# An antibody Fv against a Flavobacterium DUF5615 protein

The target is a DUF5615 domain-containing protein from Flavobacterium, and the sequence used here may be just one domain of it.

Target: MKLLLDENLSWRMIKKLTPYFTEVVHASELKIIQPANDISIWNYAKKNGFTILSKDDDFEKIVLLKKAPPKLIYLKTYNLDTKKLVDLIIENKDKITEFIDSDENDIFEIYSN

Starting Fv: VH: EVQLVESGGGLIQPGGSLRLSCAASGLTDGLDFMHWVRQAPGKGLEWVSVLRPKDVAYYADSVKGRFTISRNNSKNTLYLQMNSLRAEDTAIYYCARPGEEDFDSWGQGTLVTVSS VL: DIQMTQSPSSVSASVGDRVTITCRASQGIGNELAWYQQKPGKAPQLLIYAATSLQSGVPPRFSGSGSGTDFTLTITSLQPEDFASYYCQQNFRLPPGTFGGGTKVEIK

The predicted pose of the binder on its target:
Amino acid sequence: MKLLLDENLSWRMIKKLTPYFTEVVHASELKIIQPANDISIWNYAKKNGFTILSKDDDFEKIVLLKKAPPKLIYLKTYNLDTKKLVDLIIENKDKITEFIDSDENDIFEIYSN
Amino acid sequence: EVQLVESGGGLIQPGGSLRLSCAASGLTDGLDFMHWVRQAPGKGLEWVSVLRPKDVAYYADSVKGRFTISRNNSKNTLYLQMNSLRAEDTAIYYCARPGEEDFDSWGQGTLVTVSS
Amino acid sequence: DIQMTQSPSSVSASVGDRVTITCRASQGIGNELAWYQQKPGKAPQLLIYAATSLQSGVPPRFSGSGSGTDFTLTITSLQPEDFASYYCQQNFRLPPGTFGGGTKVEIK
Repeated sequence: MKLLLDENLSWRMIKKLTPYFTEVVHASELKIIQPANDISIWNYAKKNGFTILSKDDDFEKIVLLKKAPPKLIYLKTYNLDTKKLVDLIIENKDKITEFIDSDENDIFEIYSN
Repeated sequence: EVQLVESGGGLIQPGGSLRLSCAASGLTDGLDFMHWVRQAPGKGLEWVSVLRPKDVAYYADSVKGRFTISRNNSKNTLYLQMNSLRAEDTAIYYCARPGEEDFDSWGQGTLVTVSS
Repeated sequence: DIQMTQSPSSVSASVGDRVTITCRASQGIGNELAWYQQKPGKAPQLLIYAATSLQSGVPPRFSGSGSGTDFTLTITSLQPEDFASYYCQQNFRLPPGTFGGGTKVEIK
């Protein structure tokens, strides 16, 4: 599973998530015009087989218009610190795997609390 | 218990090349996410490069195209190949590694002087 | 790139003084700010991560505060071993480790 973290997630998450996913990259690392806009991130994820991880409802709007691929993992969390947010993603890894492998849904929502 | 030891610094003329080494011990997860950070004499810290899993590398703009980060896993050693050296590359070069959080492991540094 | 503006560049202080160092990011970085201490001739050492969290072994006279763009490192009772240079660092975006310019804390 390959994850692309959007601009609003911490680059520090990469090291913490890498043991659990095949590849993790941050939007600031992409070889595209920086700062990256949402459409450019979307197109990169589509071309390179990434699933987008985001708190931003702008990607939800893009998925509704353009459909998967790429799929979206949409974080509907309050301001969790980086460690807690990473723990929450890892706790959902099996469900994320099912979501990515399924053809039924384009968006997987993760809630806190 | 992580220990990082840099070596390979020295005096070199502009346009020259030099390879730095960072010998690592006490690692539990190998050489992934190792960084180079440099400090010009009397100046602040400047990030240089990171090596990620599968040898994916990123560089500061000031060194891109001239420097190459690499590793030898069997020797637990990180390298920085520095080509086309300039006077502004004069610095102490540290290898550094994030632990659970930010950079909690640093080497002692190795001095590179680029001077005519 | 995110630019980190650190102030002051130096401060003269006496043992027992309270010292405050500020760091400002050119754009929001949440709480993704670290503070480092560097003694002369030594490598930097991590003091504070996530803006406010003390690294293991760091004395409680050190504290960090702030979020977003404005951050502060405070030493509440300066000790002889605290005369050093201090650097802030953002780790929210690449290039990781964009550092502030540093603050040298000197004996008065």

The site runs from a loop at Glu7 to Ser10 into a helix carrying Trp11, Arg12, Ile14 and Lys15. Alongside lie a strand at Val24 to His26, helical Ser28 and Glu29, and Asp81 and Thr82.

Every structure and outcome here comes from computation, and no affinity has been measured. Numbering is sequential along each chain, rather than by an antibody scheme. Binder residues are marked VH or VL, and unmarked residues belong to the target. Each step is compared with the working design, the best one so far.

## The light-chain loops and CDR-H1

Step 1 swaps VH Asp102 to Gln in CDR-H3 and VL Phe92 to Glu in CDR-L3, which seems to hurt predicted binding badly. VH Asp102 only grazes Arg12, whereas VL Phe92 rests against Asn8, Leu9 and Ser10 and makes a main-chain hydrogen bond with Trp11. The variant cannot be placed with confidence. Replacing that ring with a carboxylate near Glu7 is a plausible cause, though the swaps are not separated.

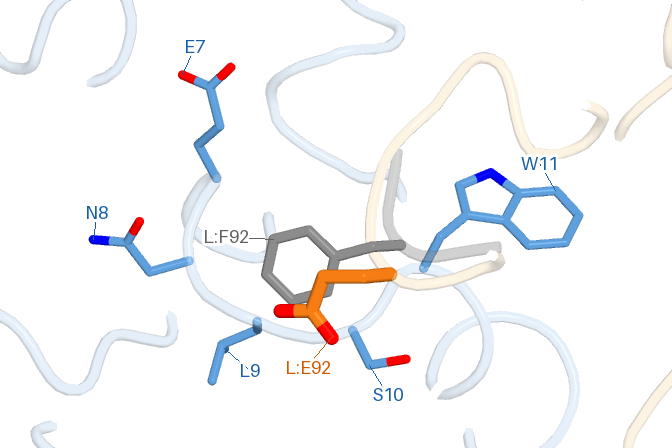
VL Phe92 to Glu beside target residues Glu7 to Trp11, with the old side chain gray, the new one orange and the target's residues blue. In every panel, a dashed line is a polar contact in that particular model; the discussion ignores those that don't recur across predictions.

In step 2, VH Phe33 to Asp in CDR-H1 and VL Asn31 to Lys in CDR-L1 sharply decrease the predicted affinity. VH Phe33 lies against Ile14 and Lys15, while VL Asn31 hardly reaches Asp81. Both new charges look complementary on paper, yet no reliable pose emerges. Aspartate is probably a poor substitute for a ring covering nonpolar surface.

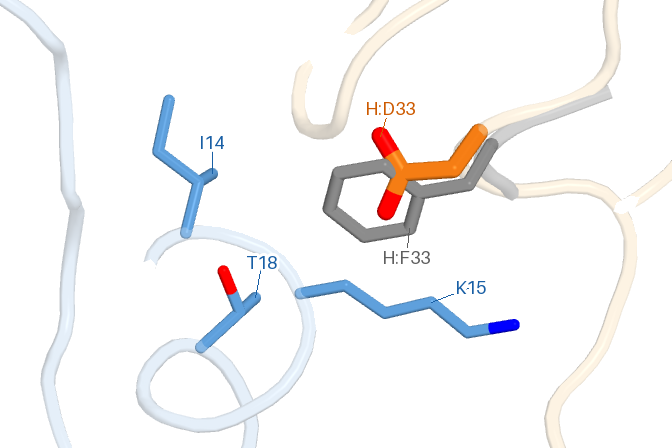
VH Phe33 to Asp near Ile14, Lys15 and Thr18, with the variant laid onto the earlier pose.

For step 3, VL Glu32 to Leu in CDR-L1 with VL Arg93 to Leu in CDR-L3, we'd expect much weaker binding. VL Glu32 hydrogen-bonds to Ser10 and Thr82 and pairs with Arg12, and VL Arg93 forms a salt bridge with Glu7. Leucine can do none of this, which may be why the model finds no convincing complex. The starting Fv remains the working design.

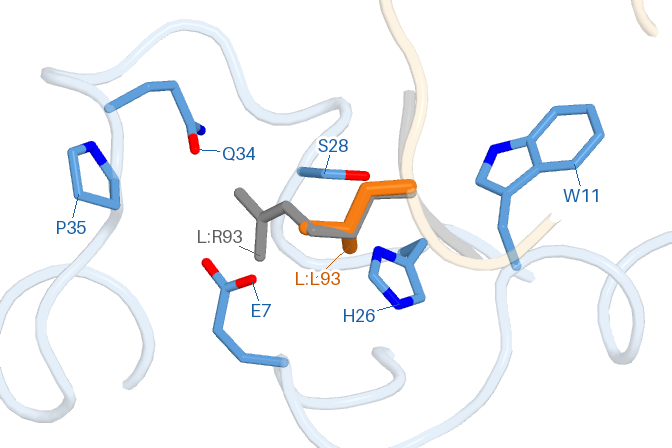
VL Arg93 to Leu near Glu7, His26 and Ser28, superposed on the earlier pose.

## CDR-H3 and the basic helix

Step 4, VH Pro98 to Asp in CDR-H3, makes the modelled interaction much stronger. The proline leans on Lys15 and hydrogen-bonds to it through the backbone. Aspartate keeps that bond and adds a salt bridge to Arg12, a natural fit for this positively charged face.

The effects spread. VH Phe33 and VH Val50 now meet Trp11, and VH Tyr58 hydrogen-bonds to Glu29, while VL Glu32 and VL Arg93 give up their salt bridges. The gain probably reflects both the new charge pair and this reseating. The swap is carried forward.

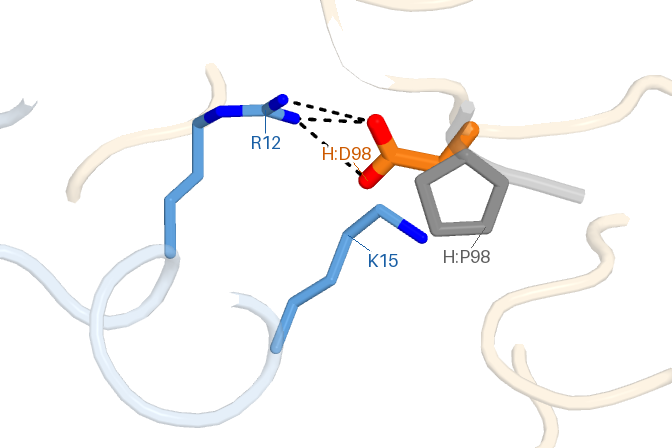
VH Pro98 to Asp with Arg12 and Lys15.

## CDR-H2 and the neighbouring light-chain contacts

Step 5 combines VH Val56 to Pro in CDR-H2 with VL Glu32 to Leu, and appears to damage predicted binding severely. VH Val56 merely brushes Glu29, but VL Glu32 still hydrogen-bonds to Ser10 and Thr82. The variant has no trustworthy pose. Losing those bonds is the suspect shared with step 3, although proline could also distort its loop.

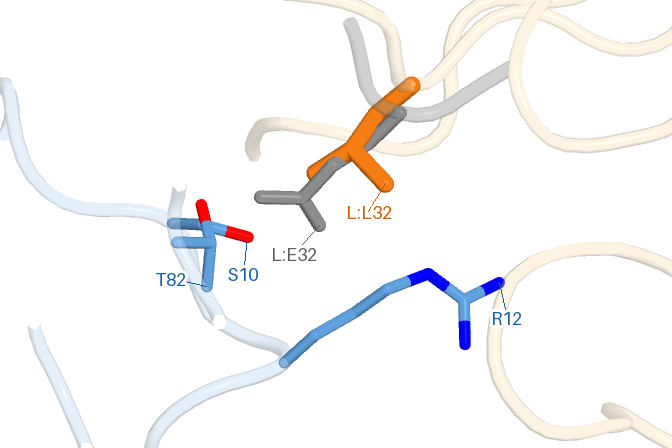
VL Glu32 to Leu among Ser10, Arg12 and Thr82.

In step 6, VL Asn91 to Gly and VL Leu94 to Ala, both in CDR-L3, lower the computed affinity. VL Asn91 sits against Arg12, which glycine scarcely reaches. VL Leu94 spans Trp11, Ser28 and Glu29, whereas alanine holds only Ser28. VH Phe33 and VH Val50 also leave Trp11. VL Arg93 regains its salt bridge to Glu7, but that apparently cannot offset the lost packing.

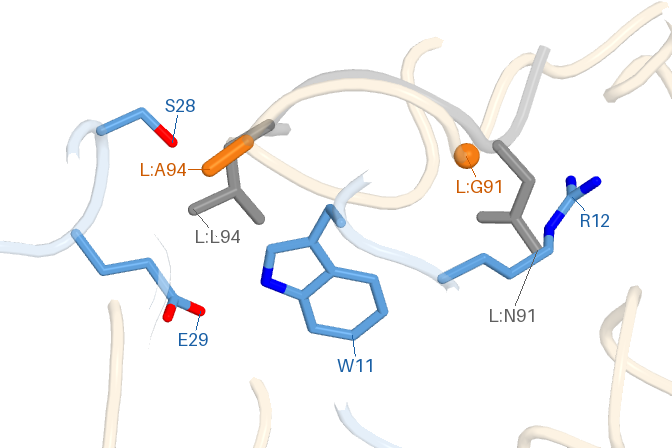
VL Leu94 to Ala and VL Asn91 to Gly with Trp11, Arg12, Ser28 and Glu29.

With step 7, VH Lys54 to Tyr in CDR-H2, binding is expected to be on par with the working design's. The lysine is only marginally in touch with Thr22 and Glu23. Tyrosine hydrogen-bonds to the Thr22 backbone and lies against Glu23, but these peripheral contacts seem to add little, and the swap is not kept.

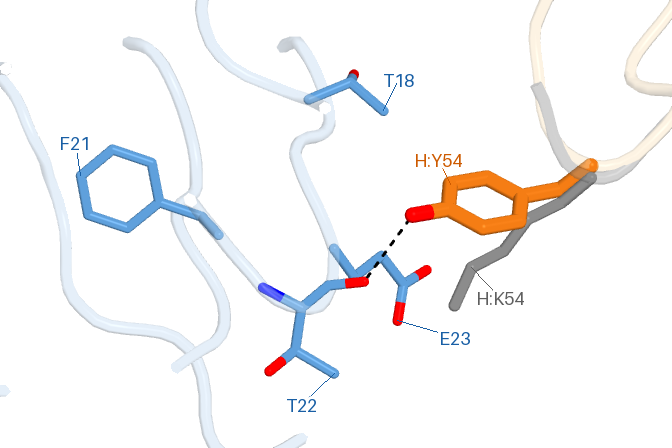
VH Lys54 to Tyr beside Thr18, Phe21, Thr22 and Glu23.

Step 8 swaps VH Tyr58 to Leu in CDR-H2 and VL Arg93 to His, making the predicted interaction far stronger. VH Leu58 gives up the tyrosine's hydrogen bond to Glu29, but stays against that residue and also reaches Trp11. VL Arg93 has by now almost lost Glu7, whereas the shorter histidine hydrogen-bonds to it and nestles against Ser28.

Nearby, VL Leu94 makes a backbone hydrogen bond to Ser28 and VL Pro95 settles against the same serine. Better cover for the tryptophan and a closer-fitting CDR-L3 could both contribute, so neither swap gets sole credit. Both enter the working design.

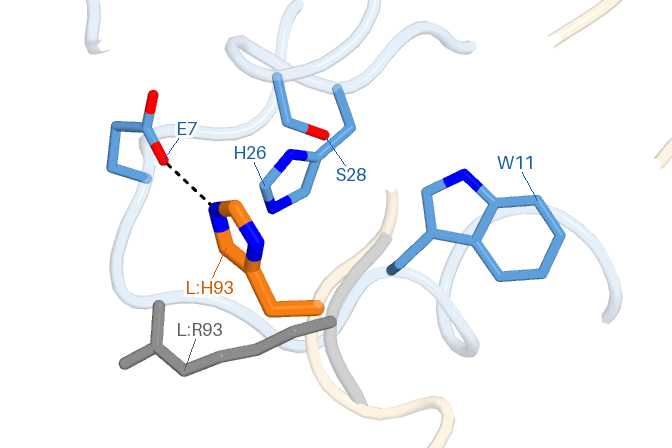
VL Arg93 to His with Glu7, Trp11, His26 and Ser28.

## Around Ser10, Trp11 and Ser28

Step 9, VL Glu32 to Arg, looks very harmful to modelled binding. The hydrogen bonds to Ser10 and Thr82 disappear, and a positive charge now sits close to Arg12. VL His93 loses its bond to Glu7 too. Repulsion probably contributes, but since both variants with neutral leucine also fare poorly, the glutamate's own hydrogen bonds likely matter as well.

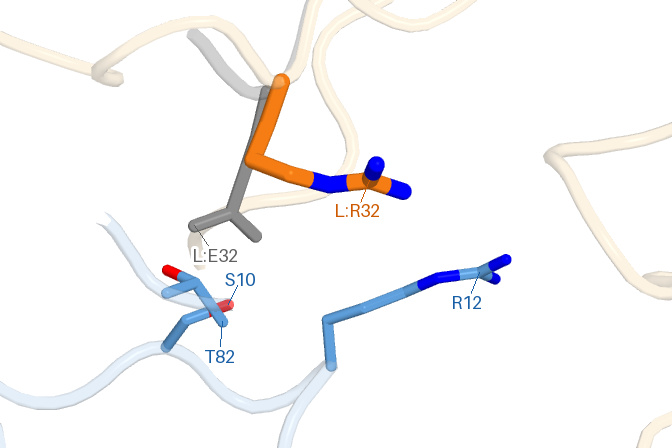
VL Glu32 to Arg with Ser10, Arg12 and Thr82.

In step 10, VL Pro95 to Ser in CDR-L3 greatly reduces the predicted affinity. Proline rests on Ser28, while serine finds no lasting contact. VL Leu94 loses its backbone bond to Ser28, and VH Val50 and VH Leu58 come away from Trp11. Such widespread changes suggest that the proline's rigidity shapes the loop for its neighbours.

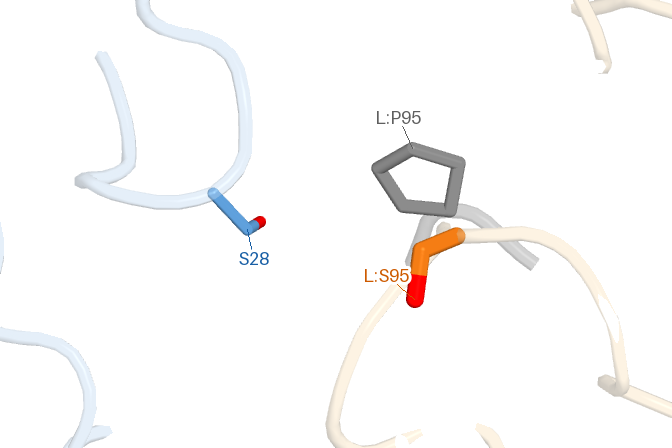
VL Pro95 to Ser beside Ser28.

For step 11, VH Phe33 to Leu with VH Leu58 to Arg, we'd expect far weaker binding than the working design's. VH Leu33 keeps Trp11 and Lys15 but no longer reaches Ile14. VH Arg58 leaves Trp11 and only skims Ser28 and Glu29, forming no salt bridge. VH His35 and VL Asn91 pick up contacts with Trp11, yet these apparently do not replace the original hydrophobic fit.

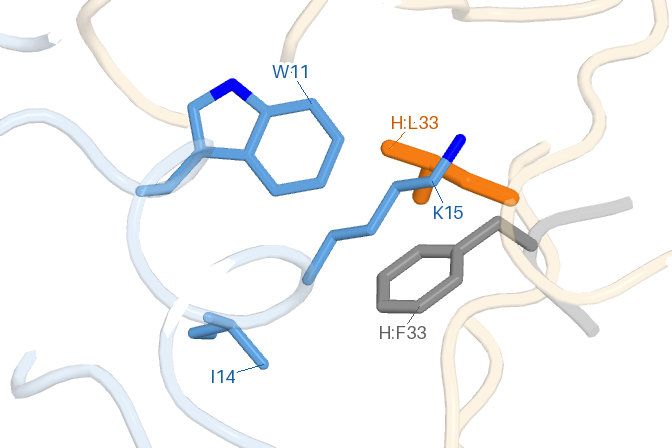
VH Phe33 to Leu against Trp11, Ile14 and Lys15.

Step 12, VL Phe92 to Lys with VL His93 to Asn, weakens the computed interaction. Lysine preserves the main-chain bond with Trp11 and the contact with Ser10, but loses Asn8 and Leu9. Asparagine keeps no stable hold on Glu7 or Ser28, and the next two CDR-L3 residues shift their contacts around Ser28. Either ring, or both, may be needed to seat this loop.

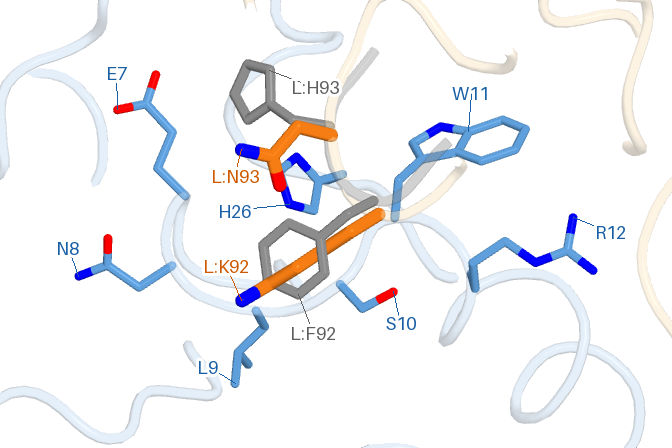
VL Phe92 to Lys and VL His93 to Asn beside Glu7 to Arg12 and His26.

## The heavy chain along Arg12, Ile14 and Lys15

Step 13 pairs VH Phe33 to Tyr with VH Asp98 to Ala, and seems to cost a great deal of predicted binding. Tyrosine retains Lys15 but loses Trp11 and Ile14, perhaps because its hydroxyl fits this nonpolar patch poorly. Alanine keeps the backbone bond to Lys15 but cannot pair with Arg12, which turns to VL Glu32 instead. Either swap could account for much of the loss.

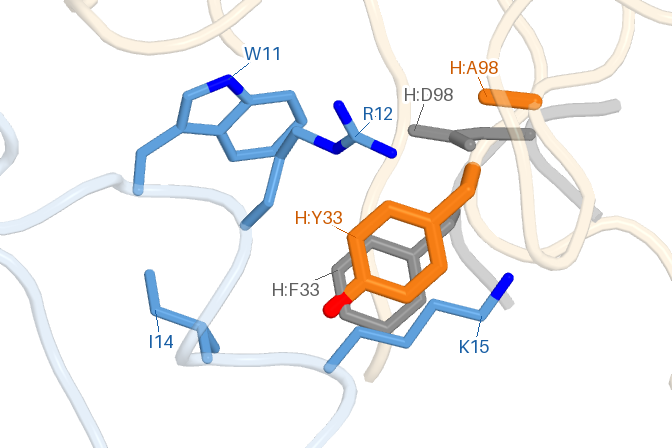
VH Phe33 to Tyr and VH Asp98 to Ala with Trp11, Arg12, Ile14 and Lys15.

In step 14, VH Arg52 to Thr in CDR-H2 steeply lowers the modelled affinity. The arginine lies along Ile14, hydrogen-bonds to the Val24 backbone and forms a salt bridge with Glu29. Threonine does none of this and only just reaches Trp11, and CDR-L3 loses its hydrogen bonds to Glu7 and Ser28. The position appears to need both length and positive charge.

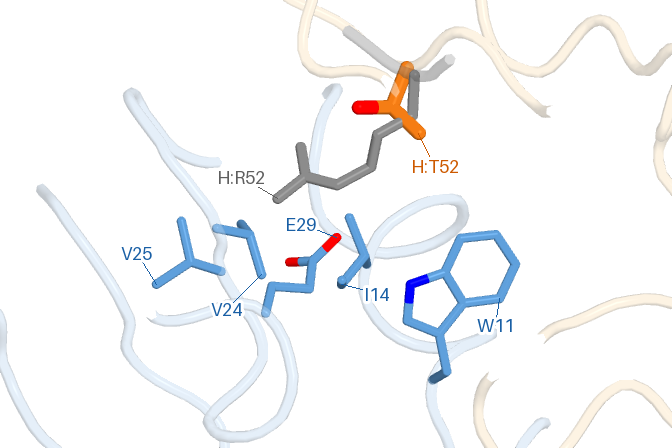
VH Arg52 to Thr among Trp11, Ile14, Val24, Val25 and Glu29.

With step 15, VH Gly99 to Tyr in CDR-H3, much weaker binding is expected. The backbone hydrogen bond to Lys15 survives, the ring gains nothing, and VH Val50 slips off Trp11. The contacts do not explain so large a drop, though the loop may depend on glycine's small size or conformational freedom.

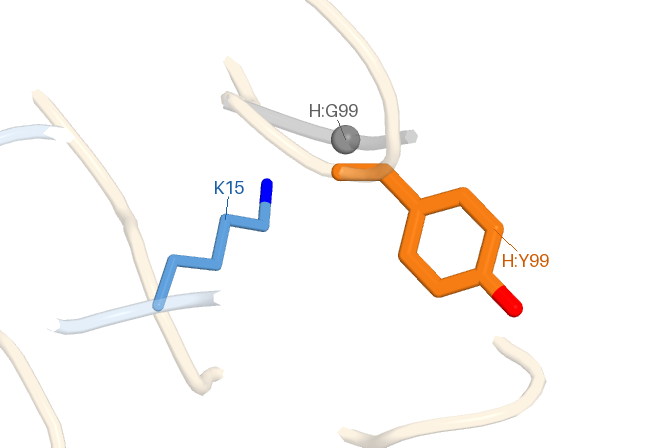
VH Gly99 to Tyr beside Lys15.

Step 16, VH Asp98 to Gly, makes the predicted interaction weaker. The backbone bond to Lys15 remains, but the salt bridge to Arg12 goes, and CDR-L3 loosens at Glu7 and Ser28. New contacts from VH Pro53, VH Lys54 and VH Glu100 do not compensate. Proline, alanine and glycine all make the same backbone bond here, so the aspartate's advantage probably lies in its carboxylate.

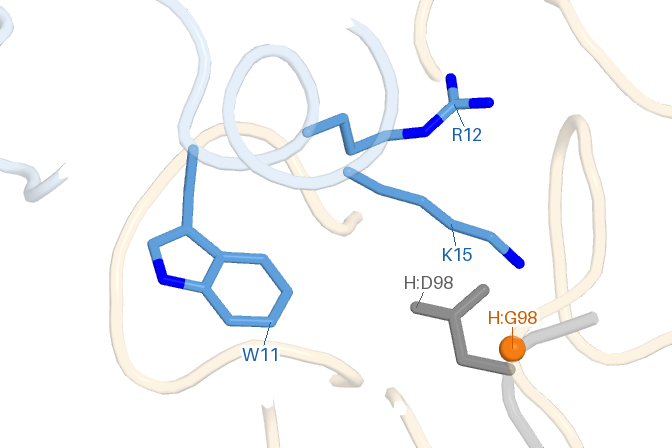
VH Asp98 to Gly with Trp11, Arg12 and Lys15.

## The whole interface

The best design overall is the one from step 8, carrying VH Pro98 to Asp, VH Tyr58 to Leu and VL Arg93 to His. Its interface is modelled with confidence, and it is predicted to bind far better than the starting Fv.

Final Fv: VH: EVQLVESGGGLIQPGGSLRLSCAASGLTDGLDFMHWVRQAPGKGLEWVSVLRPKDVALYADSVKGRFTISRNNSKNTLYLQMNSLRAEDTAIYYCARDGEEDFDSWGQGTLVTVSS VL: DIQMTQSPSSVSASVGDRVTITCRASQGIGNELAWYQQKPGKAPQLLIYAATSLQSGVPPRFSGSGSGTDFTLTITSLQPEDFASYYCQQNFHLPPGTFGGGTKVEIK

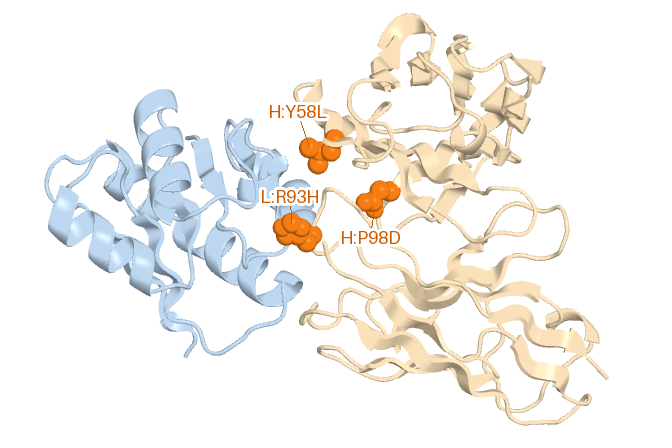
The final complex, with the target pale blue, the binder pale orange and the side chains that differ from the start as orange spheres.

The predictions favor hydrophobic cover for Trp11 from VH Phe33, VH Val50, VH Leu58 and VL Leu94, with the phenylalanine also reaching Ile14. Around that core they favor matched polar groups: VH Asp98 facing Arg12, joined there by VH Asp102; VH Arg52 reaching Val24 and Glu29; and VL Glu32 bonding to Ser10 and Thr82. In CDR-L3 they prefer VL Phe92 over the Asn8 to Ser10 loop, VL His93 at Glu7 and a rigid VL Pro95 at Ser28.

They disfavor positive charge beside Arg12, smaller or charged replacements for the packing residues, and a bulky ring in place of VH Gly99. Extra contacts out by Thr22 and Glu23 bring no clear predicted gain.